Engineer: The target is PorC, a pyruvate synthase subunit from Methanosarcina barkeri: MKEIRIHGRGGQGSVTAAEMLSVAAFEDGKFSQAFPAFGVERRGAPVQAFTRINNNPIRLRSQVYTPDYVIVQDATLLETVDVASGVKDDGIIIVNTTENPESLKLNTKARVMTVDATKVAMDIIGVPIVNTVLLGAFAGATGEINVESIQHAIRARFSGKVGEKNANAIQKAYKLIRGEEA

The starting binder is a nanobody, numbered sequentially rather than by an antibody scheme: EVQLVESGGGVVQPGGSLRLSCAASGFTFEYFAMSWVRQAPGKGPEWVSSISYRGKNTLYADSVKGRFTISRDNSKNTLYLQMNSLRPEDTALYYCARDSLRGGDYYGRFYFDHSSQGTLVTVSS

Co-folded model of the target and the binder:
Amino acid sequence: MKEIRIHGRGGQGSVTAAEMLSVAAFEDGKFSQAFPAFGVERRGAPVQAFTRINNNPIRLRSQVYTPDYVIVQDATLLETVDVASGVKDDGIIIVNTTENPESLKLNTKARVMTVDATKVAMDIIGVPIVNTVLLGAFAGATGEINVESIQHAIRARFSGKVGEKNANAIQKAYKLIRGEEA
Amino acid sequence: EVQLVESGGGVVQPGGSLRLSCAASGFTFEYFAMSWVRQAPGKGPEWVSSISYRGKNTLYADSVKGRFTISRDNSKNTLYLQMNSLRPEDTALYYCARDSLRGGDYYGRFYFDHSSQGTLVTVSS
Repeated sequence: MKEIRIHGRGGQGSVTAAEMLSVAAFEDGKFSQAFPAFGVERRGAPVQAFTRINNNPIRLRSQVYTPDYVIVQDATLLETVDVASGVKDDGIIIVNTTENPESLKLNTKARVMTVDATKVAMDIIGVPIVNTVLLGAFAGATGEINVESIQHAIRARFSGKVGEKNANAIQKAYKLIRGEEA
Repeated sequence: EVQLVESGGGVVQPGGSLRLSCAASGFTFEYFAMSWVRQAPGKGPEWVSSISYRGKNTLYADSVKGRFTISRDNSKNTLYLQMNSLRPEDTALYYCARDSLRGGDYYGRFYFDHSSQGTLVTVSS
């Protein structure tokens, strides 16, 4: 069982990102769940979404309290939200930021990784929408889901050139977090 | 518009076999997971089987495991259900359904956004 928590702000598509991970996991031969945190979403406010992935059917009916992986869409959340809360010691936290992991000073034993997903989105998609781009970084950092399956799920969700630009940005983030490109 | 048209239903004796087909049009078929659902007389809908968009993953209800095989041919925009060792309790209206691209929910349930009208399968001696 692997559990993912996604931190974002209202309007940044955290639930969509969780859903796309779930769809991609199904293609990879896994069972999955995607769901938002309980509560009311307001634009700009901190929000959470979750994905569970397992090789066997998932029977859990609870929130995610001890994630294996955390994705942080907006680094300004680090000042007001404990994004490392409950993360397993062998977990991974991926942060969208220009800063180095050590400068973030997160109180965790989990591995902290960073990627400038905003720049990737601006360069390849033309708008600073990062929720899909960070899924590429997730695949690269964790290996839990094939990046190709994520790209295909994105093309299904977003048609035409928008889908292709997002798929290209996902590949770029995948390579960046793996150290395979500058 | 999304269209799903099924065929291959009929009357068969217990232990027999049928193959159902579902022809898809009006959308990019290879982008969607697909399912078979059945509804027996006087009962609610029952999920039968699902297949991922490239066919790498298949799921079956316990009642049909080992007897039914879901498959797809993305070059022909067609979904299939091979039904072997049919039993009287398999008698139902069978229809195909397209996944809503939301994945499994908090309860592990999938949502379908389009379905076919259904083809009747009757298993009787």

How does it sit?

Analyst: All structures and outcomes here are predictions, with no measurements behind them. Binder residues 52 to 59 gather around the target's helical Phe26 and Glu27. Binder Glu30, Tyr31 and Leu101 meet another target helix, between His152 and Arg157, while binder residues 104 to 107 reach a target strand and the loop residue Arg61.

Engineer: Binder Asn57 hydrogen-bonds to the backbone of target Phe26 and rests against Gly29. What does Asn57→Asp do to affinity?

Analyst: Predicted affinity falls sharply, and no reliable pose emerges. Aspartate cannot donate a hydrogen bond as the amide does, which may explain it.

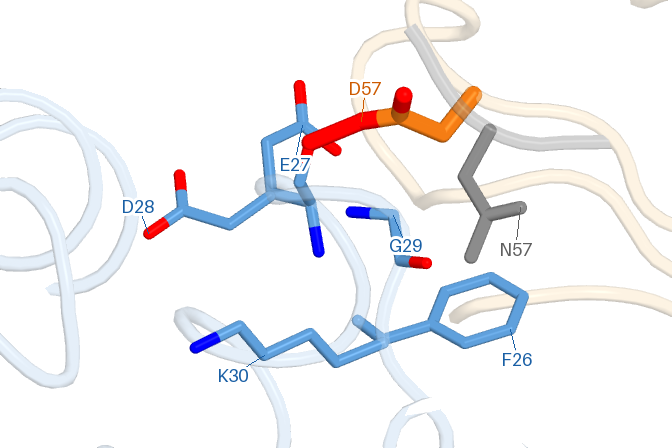
Asn57→Asp, with the old side chain gray, the new one orange and target residues Phe26 to Lys30 blue. In every panel, a dashed line is a polar contact in that particular model; the text counts only contacts that most of the models share.

Engineer: Binder Glu30 bonds through its backbone to target His152. Would Glu30→Tyr make a stronger or weaker binder?

Analyst: Much weaker, by prediction, with no convincing placement. A backbone bond doesn't explain why this side chain matters.

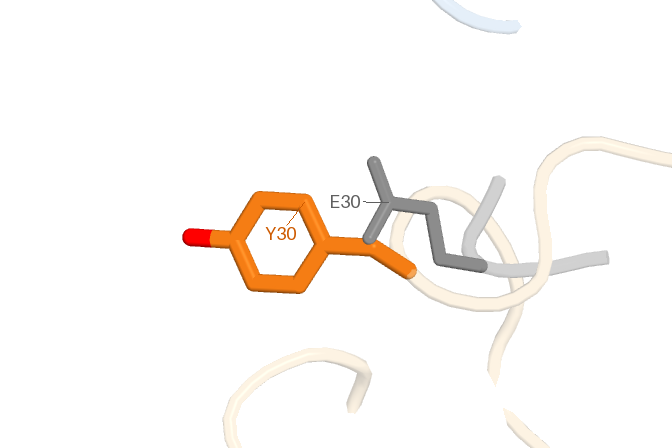
Glu30→Tyr, with no target residue near enough to draw.

Engineer: At the same position, does Glu30→Leu bind less well than the baseline?

Analyst: Yes, far less well in the model, again without a settled pose. Both replacements remove a negative charge, so that charge may matter.

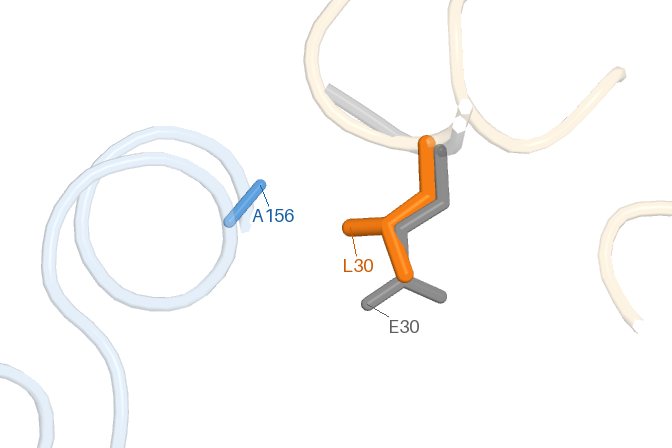
Glu30→Leu near target Ala156, with the old binder overlaid on the new pose.

Engineer: Is Asn57→Arg, replacing that amide beside target Phe26, bad news for binding?

Analyst: Yes, the prediction is very bad news, with no dependable pose. Arginine can donate hydrogen bonds, but is probably too long to reproduce asparagine's fit.

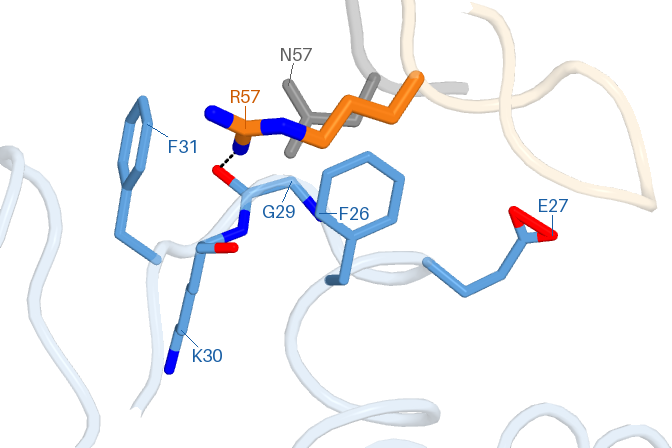
Asn57→Arg beside target Phe26, Gly29 and Lys30.

Engineer: Binder Tyr53 touches target Glu27 and His152 and bonds to the Ser149 backbone; binder Arg102 leans on target Glu19. Describe the effect of Tyr53→Phe + Arg102→Lys.

Analyst: Predicted affinity probably falls. The pose shifts, Phe53 adds contact with target Val23 and Ala153, and Lys102 only grazes Glu19. This mutant cannot separate the two swaps.

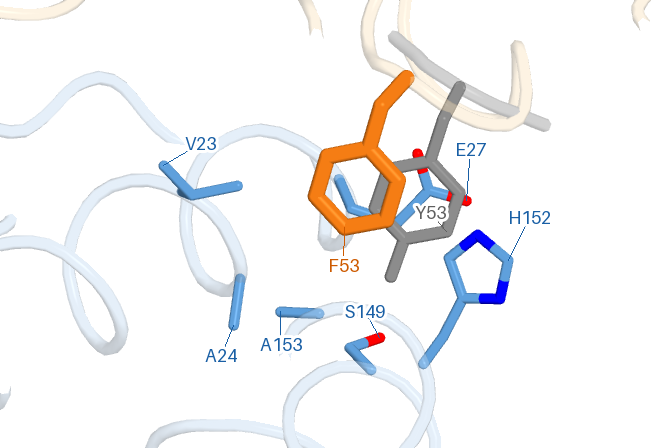
Tyr53→Phe among target Val23, Glu27, His152 and Ala153.

Engineer: Binder Ala33 and Asn57 both touch target Phe26. Is Ala33→Asn + Asn57→His stronger or weaker?

Analyst: Much weaker, as computed, with no trustworthy pose. Added polarity beside the target's ring, loss of the amide at 57, or both could be responsible.

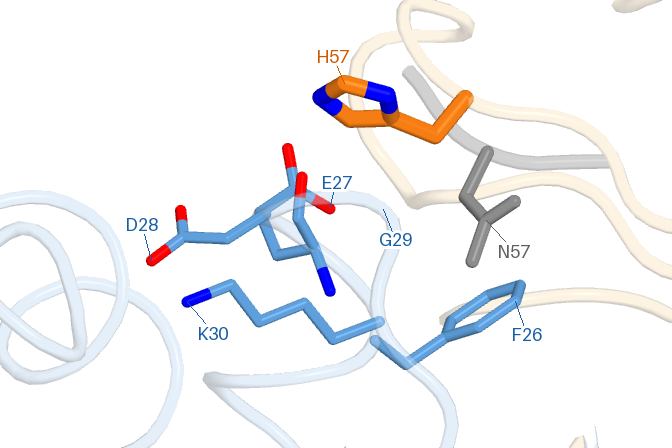
Asn57→His beside target residues Phe26 to Lys30.

Engineer: Does Arg102→Lys alone, at the contact with target Glu19, bind less well?

Analyst: Yes, it is predicted to bind far less well, and its placement is uncertain. Positive charge alone seems insufficient; arginine's reach or flat tip may matter.

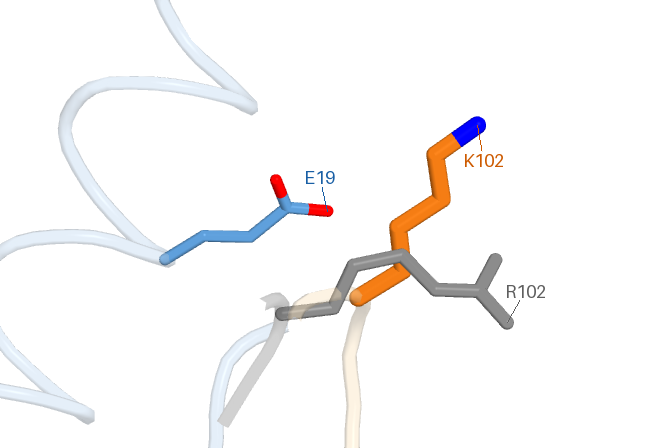
Arg102→Lys near target Glu19.

Engineer: Binder Tyr53 and Lys56 both lie against target Glu27. Is Tyr53→Phe + Lys56→Arg bad news?

Analyst: No, it's good news for predicted binding, and this becomes the baseline. Phe53 gives up the bond to target Ser149 but reaches Val23, while Arg56 forms a salt bridge with Glu27. Both nonpolar packing and charge pairing could contribute.

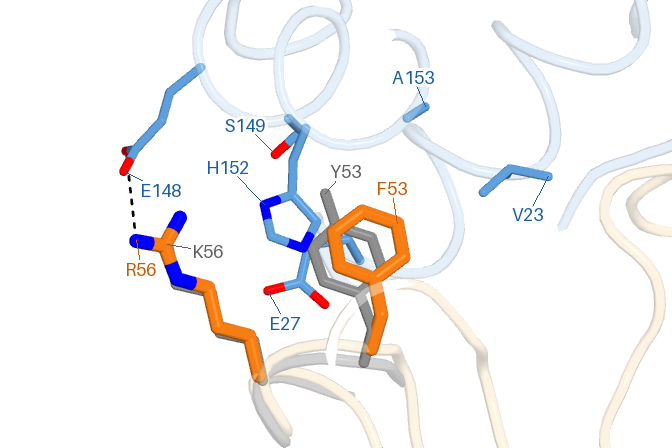
Tyr53→Phe + Lys56→Arg with target Val23, Glu27 and His152.

Engineer: Binder Tyr107 rests on target Arg61 and bonds to it through its backbone; binder Arg109 has no steady contact. What follows from Tyr107→Gly + Arg109→Glu?

Analyst: Predicted affinity holds about steady, so the baseline stays. Glu109 forms a salt bridge with target Arg61, while Gly107 skims target Phe31 and Ser32. Gains and losses may cancel.

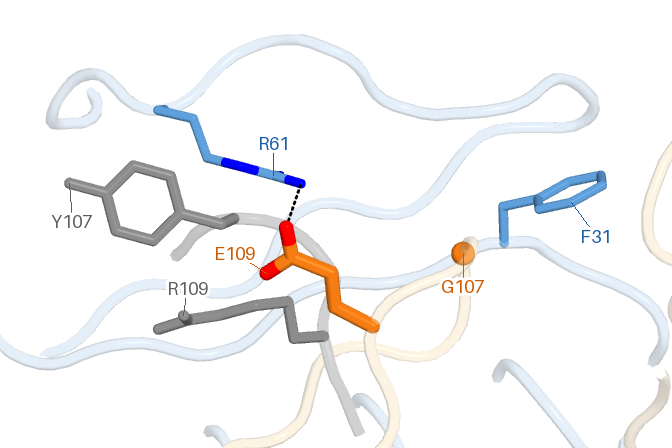
Tyr107→Gly + Arg109→Glu near target Phe31 and Arg61, with the old binder overlaid on the new pose.

Engineer: And Tyr107→Gly alone, taking that ring off target Arg61: stronger or weaker?

Analyst: Stronger in the model, and it is carried forward. Gly107 hardly touches the target, but binder Tyr106 now lies against target Ser22 and Val23, and binder Asn57 gains a bond to the target's Lys30 backbone. Some contacts go, including binder Arg102's with target Glu19. Glycine's flexibility may let the loop settle better.

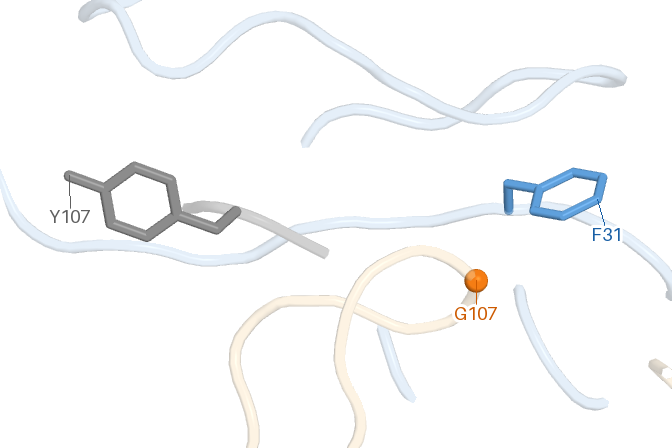
Tyr107→Gly near target Phe31, with the old binder overlaid on the new pose.

Engineer: Binder Phe53 sits among target Val23, Glu27, His152 and Ala153, and binder Asn57 bonds to the target backbone. Does Phe53→Thr + Asn57→Phe bind less well?

Analyst: Yes, modelled binding is weaker. Thr53 hydrogen-bonds to target Glu27 and His152 but leaves Val23 and Ala153. Phe57 lies along the target loop without the backbone bonds. Either loss could be the cause.

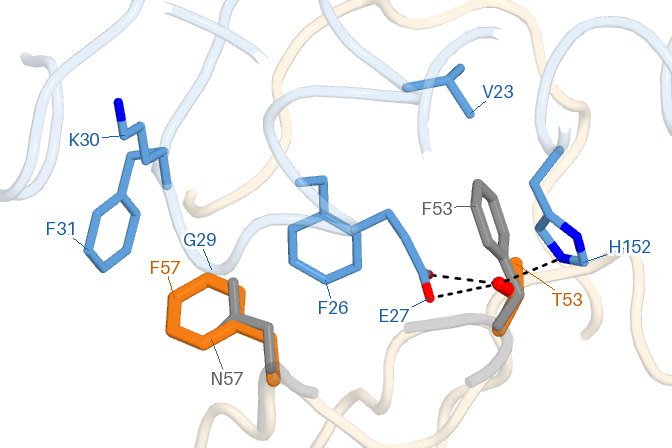
Phe53→Thr + Asn57→Phe with target Val23, Phe26, Glu27 and His152.

Engineer: Binder Arg56 lies against target Glu27. Is Arg56→Asn bad news?

Analyst: Yes, predicted binding suffers. Asn56 hydrogen-bonds to Glu27, but binder Asn57 loses its bond to target Lys30. A neutral amide probably suits the glutamate less than a positive side chain does.

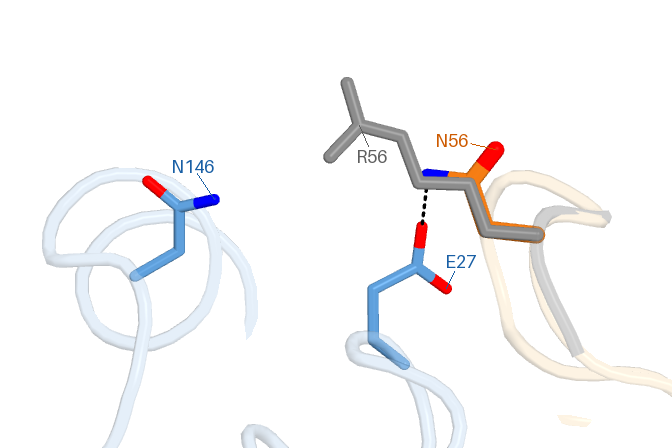
Arg56→Asn near target Glu27 and Asn146.

Engineer: Binder Ala33 touches target Phe26. How does affinity change with Ala33→Ile?

Analyst: Predicted affinity rises, making this the baseline. Ile33 meets the same ring, and its larger nonpolar side chain probably fills the space more snugly.

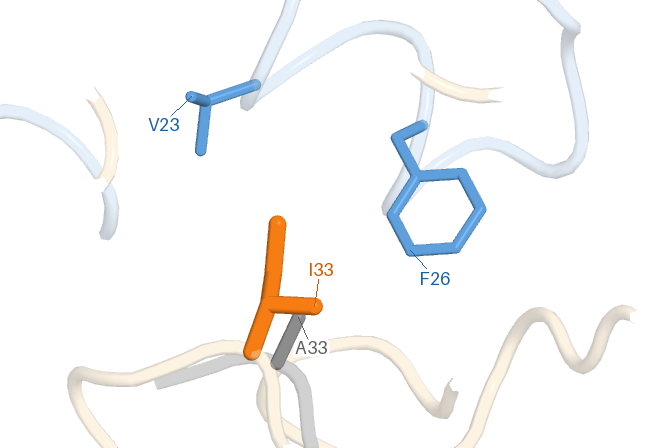
Ala33→Ile beside target Val23 and Phe26.

Engineer: Binder Asp105 forms a salt bridge with target Arg61. Is Asp105→Ser stronger or weaker?

Analyst: Neither; computed binding is comparable, and Asp105 stays. Ser105 only brushes target Ser32 and Gln33, suggesting the lost bridge contributes little overall.

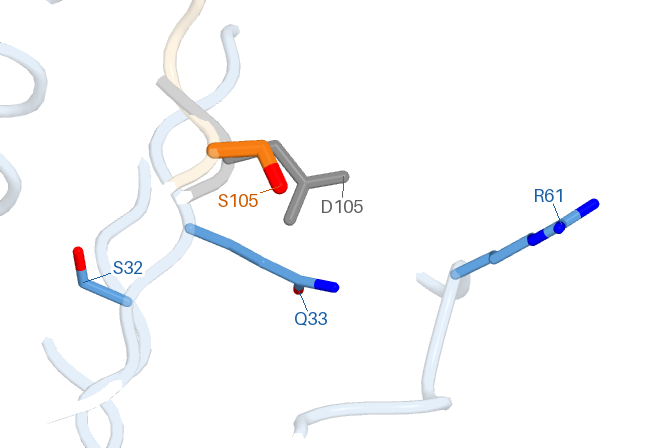
Asp105→Ser near target Ser32, Gln33 and Arg61.

Engineer: Binder Phe32 has no lasting target contact. Does Phe32→Tyr bind less well?

Analyst: No, it is expected to bind about as well, and the baseline stands. Tyr32 scarcely reaches target Ala156, so the hydroxyl seems to add little.

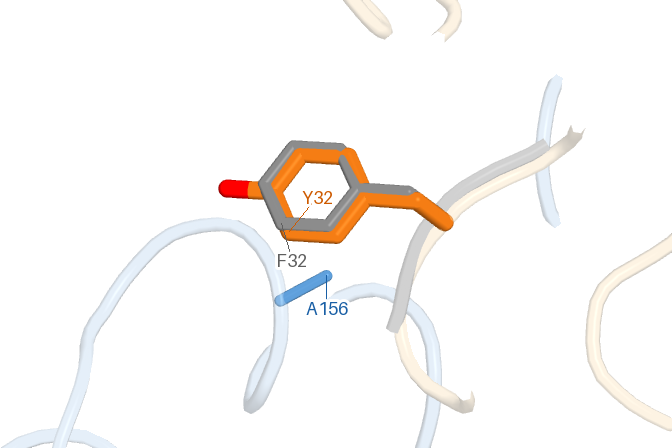
Phe32→Tyr near target Ala156.

Engineer: Which design comes out best?

Analyst: The mutant with Ala33→Ile + Tyr53→Phe + Lys56→Arg + Tyr107→Gly, which has a confidently modelled interface and is predicted to bind far better than the start: EVQLVESGGGVVQPGGSLRLSCAASGFTFEYFIMSWVRQAPGKGPEWVSSISFRGRNTLYADSVKGRFTISRDNSKNTLYLQMNSLRPEDTALYYCARDSLRGGDYGGRFYFDHSSQGTLVTVSS

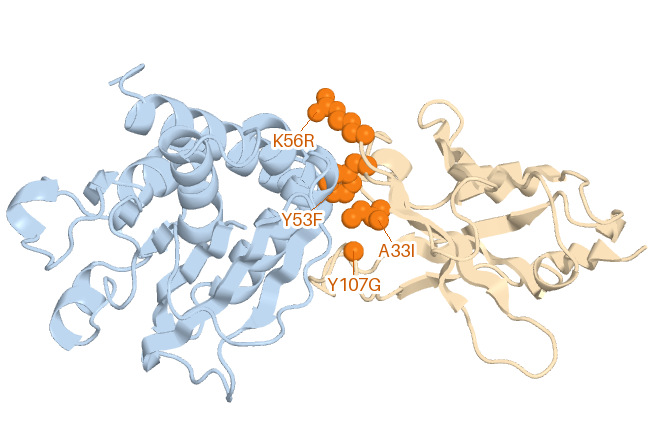
The final complex, with the target pale blue, the binder pale orange and side chains that differ from the start as orange spheres.

Engineer: What does this target want from a binder?

Analyst: The predictions favor nonpolar cover for target Val23 and Phe26, supplied by binder Ile33, Phe53, Leu59, Leu101 and Tyr106. They also favor hydrogen bonds and positive charge around target Glu27, from binder Ser52, Arg54 and Arg56. The target's backbone offers further anchors, to the small amide of binder Asn57 and the backbones of binder Gly104 and Tyr106. Glycine at 107 appears to help that loop fit, while binder Tyr31 covers the helix around target His152.

On the binder, they argue against replacing Asn57, putting tyrosine or leucine in place of Glu30, or trading Arg56 for asparagine. They also prefer arginine to lysine at 102, although the contacts don't explain why: it ends up beside the like-charged target Arg157. A salt bridge to target Arg61 appears optional.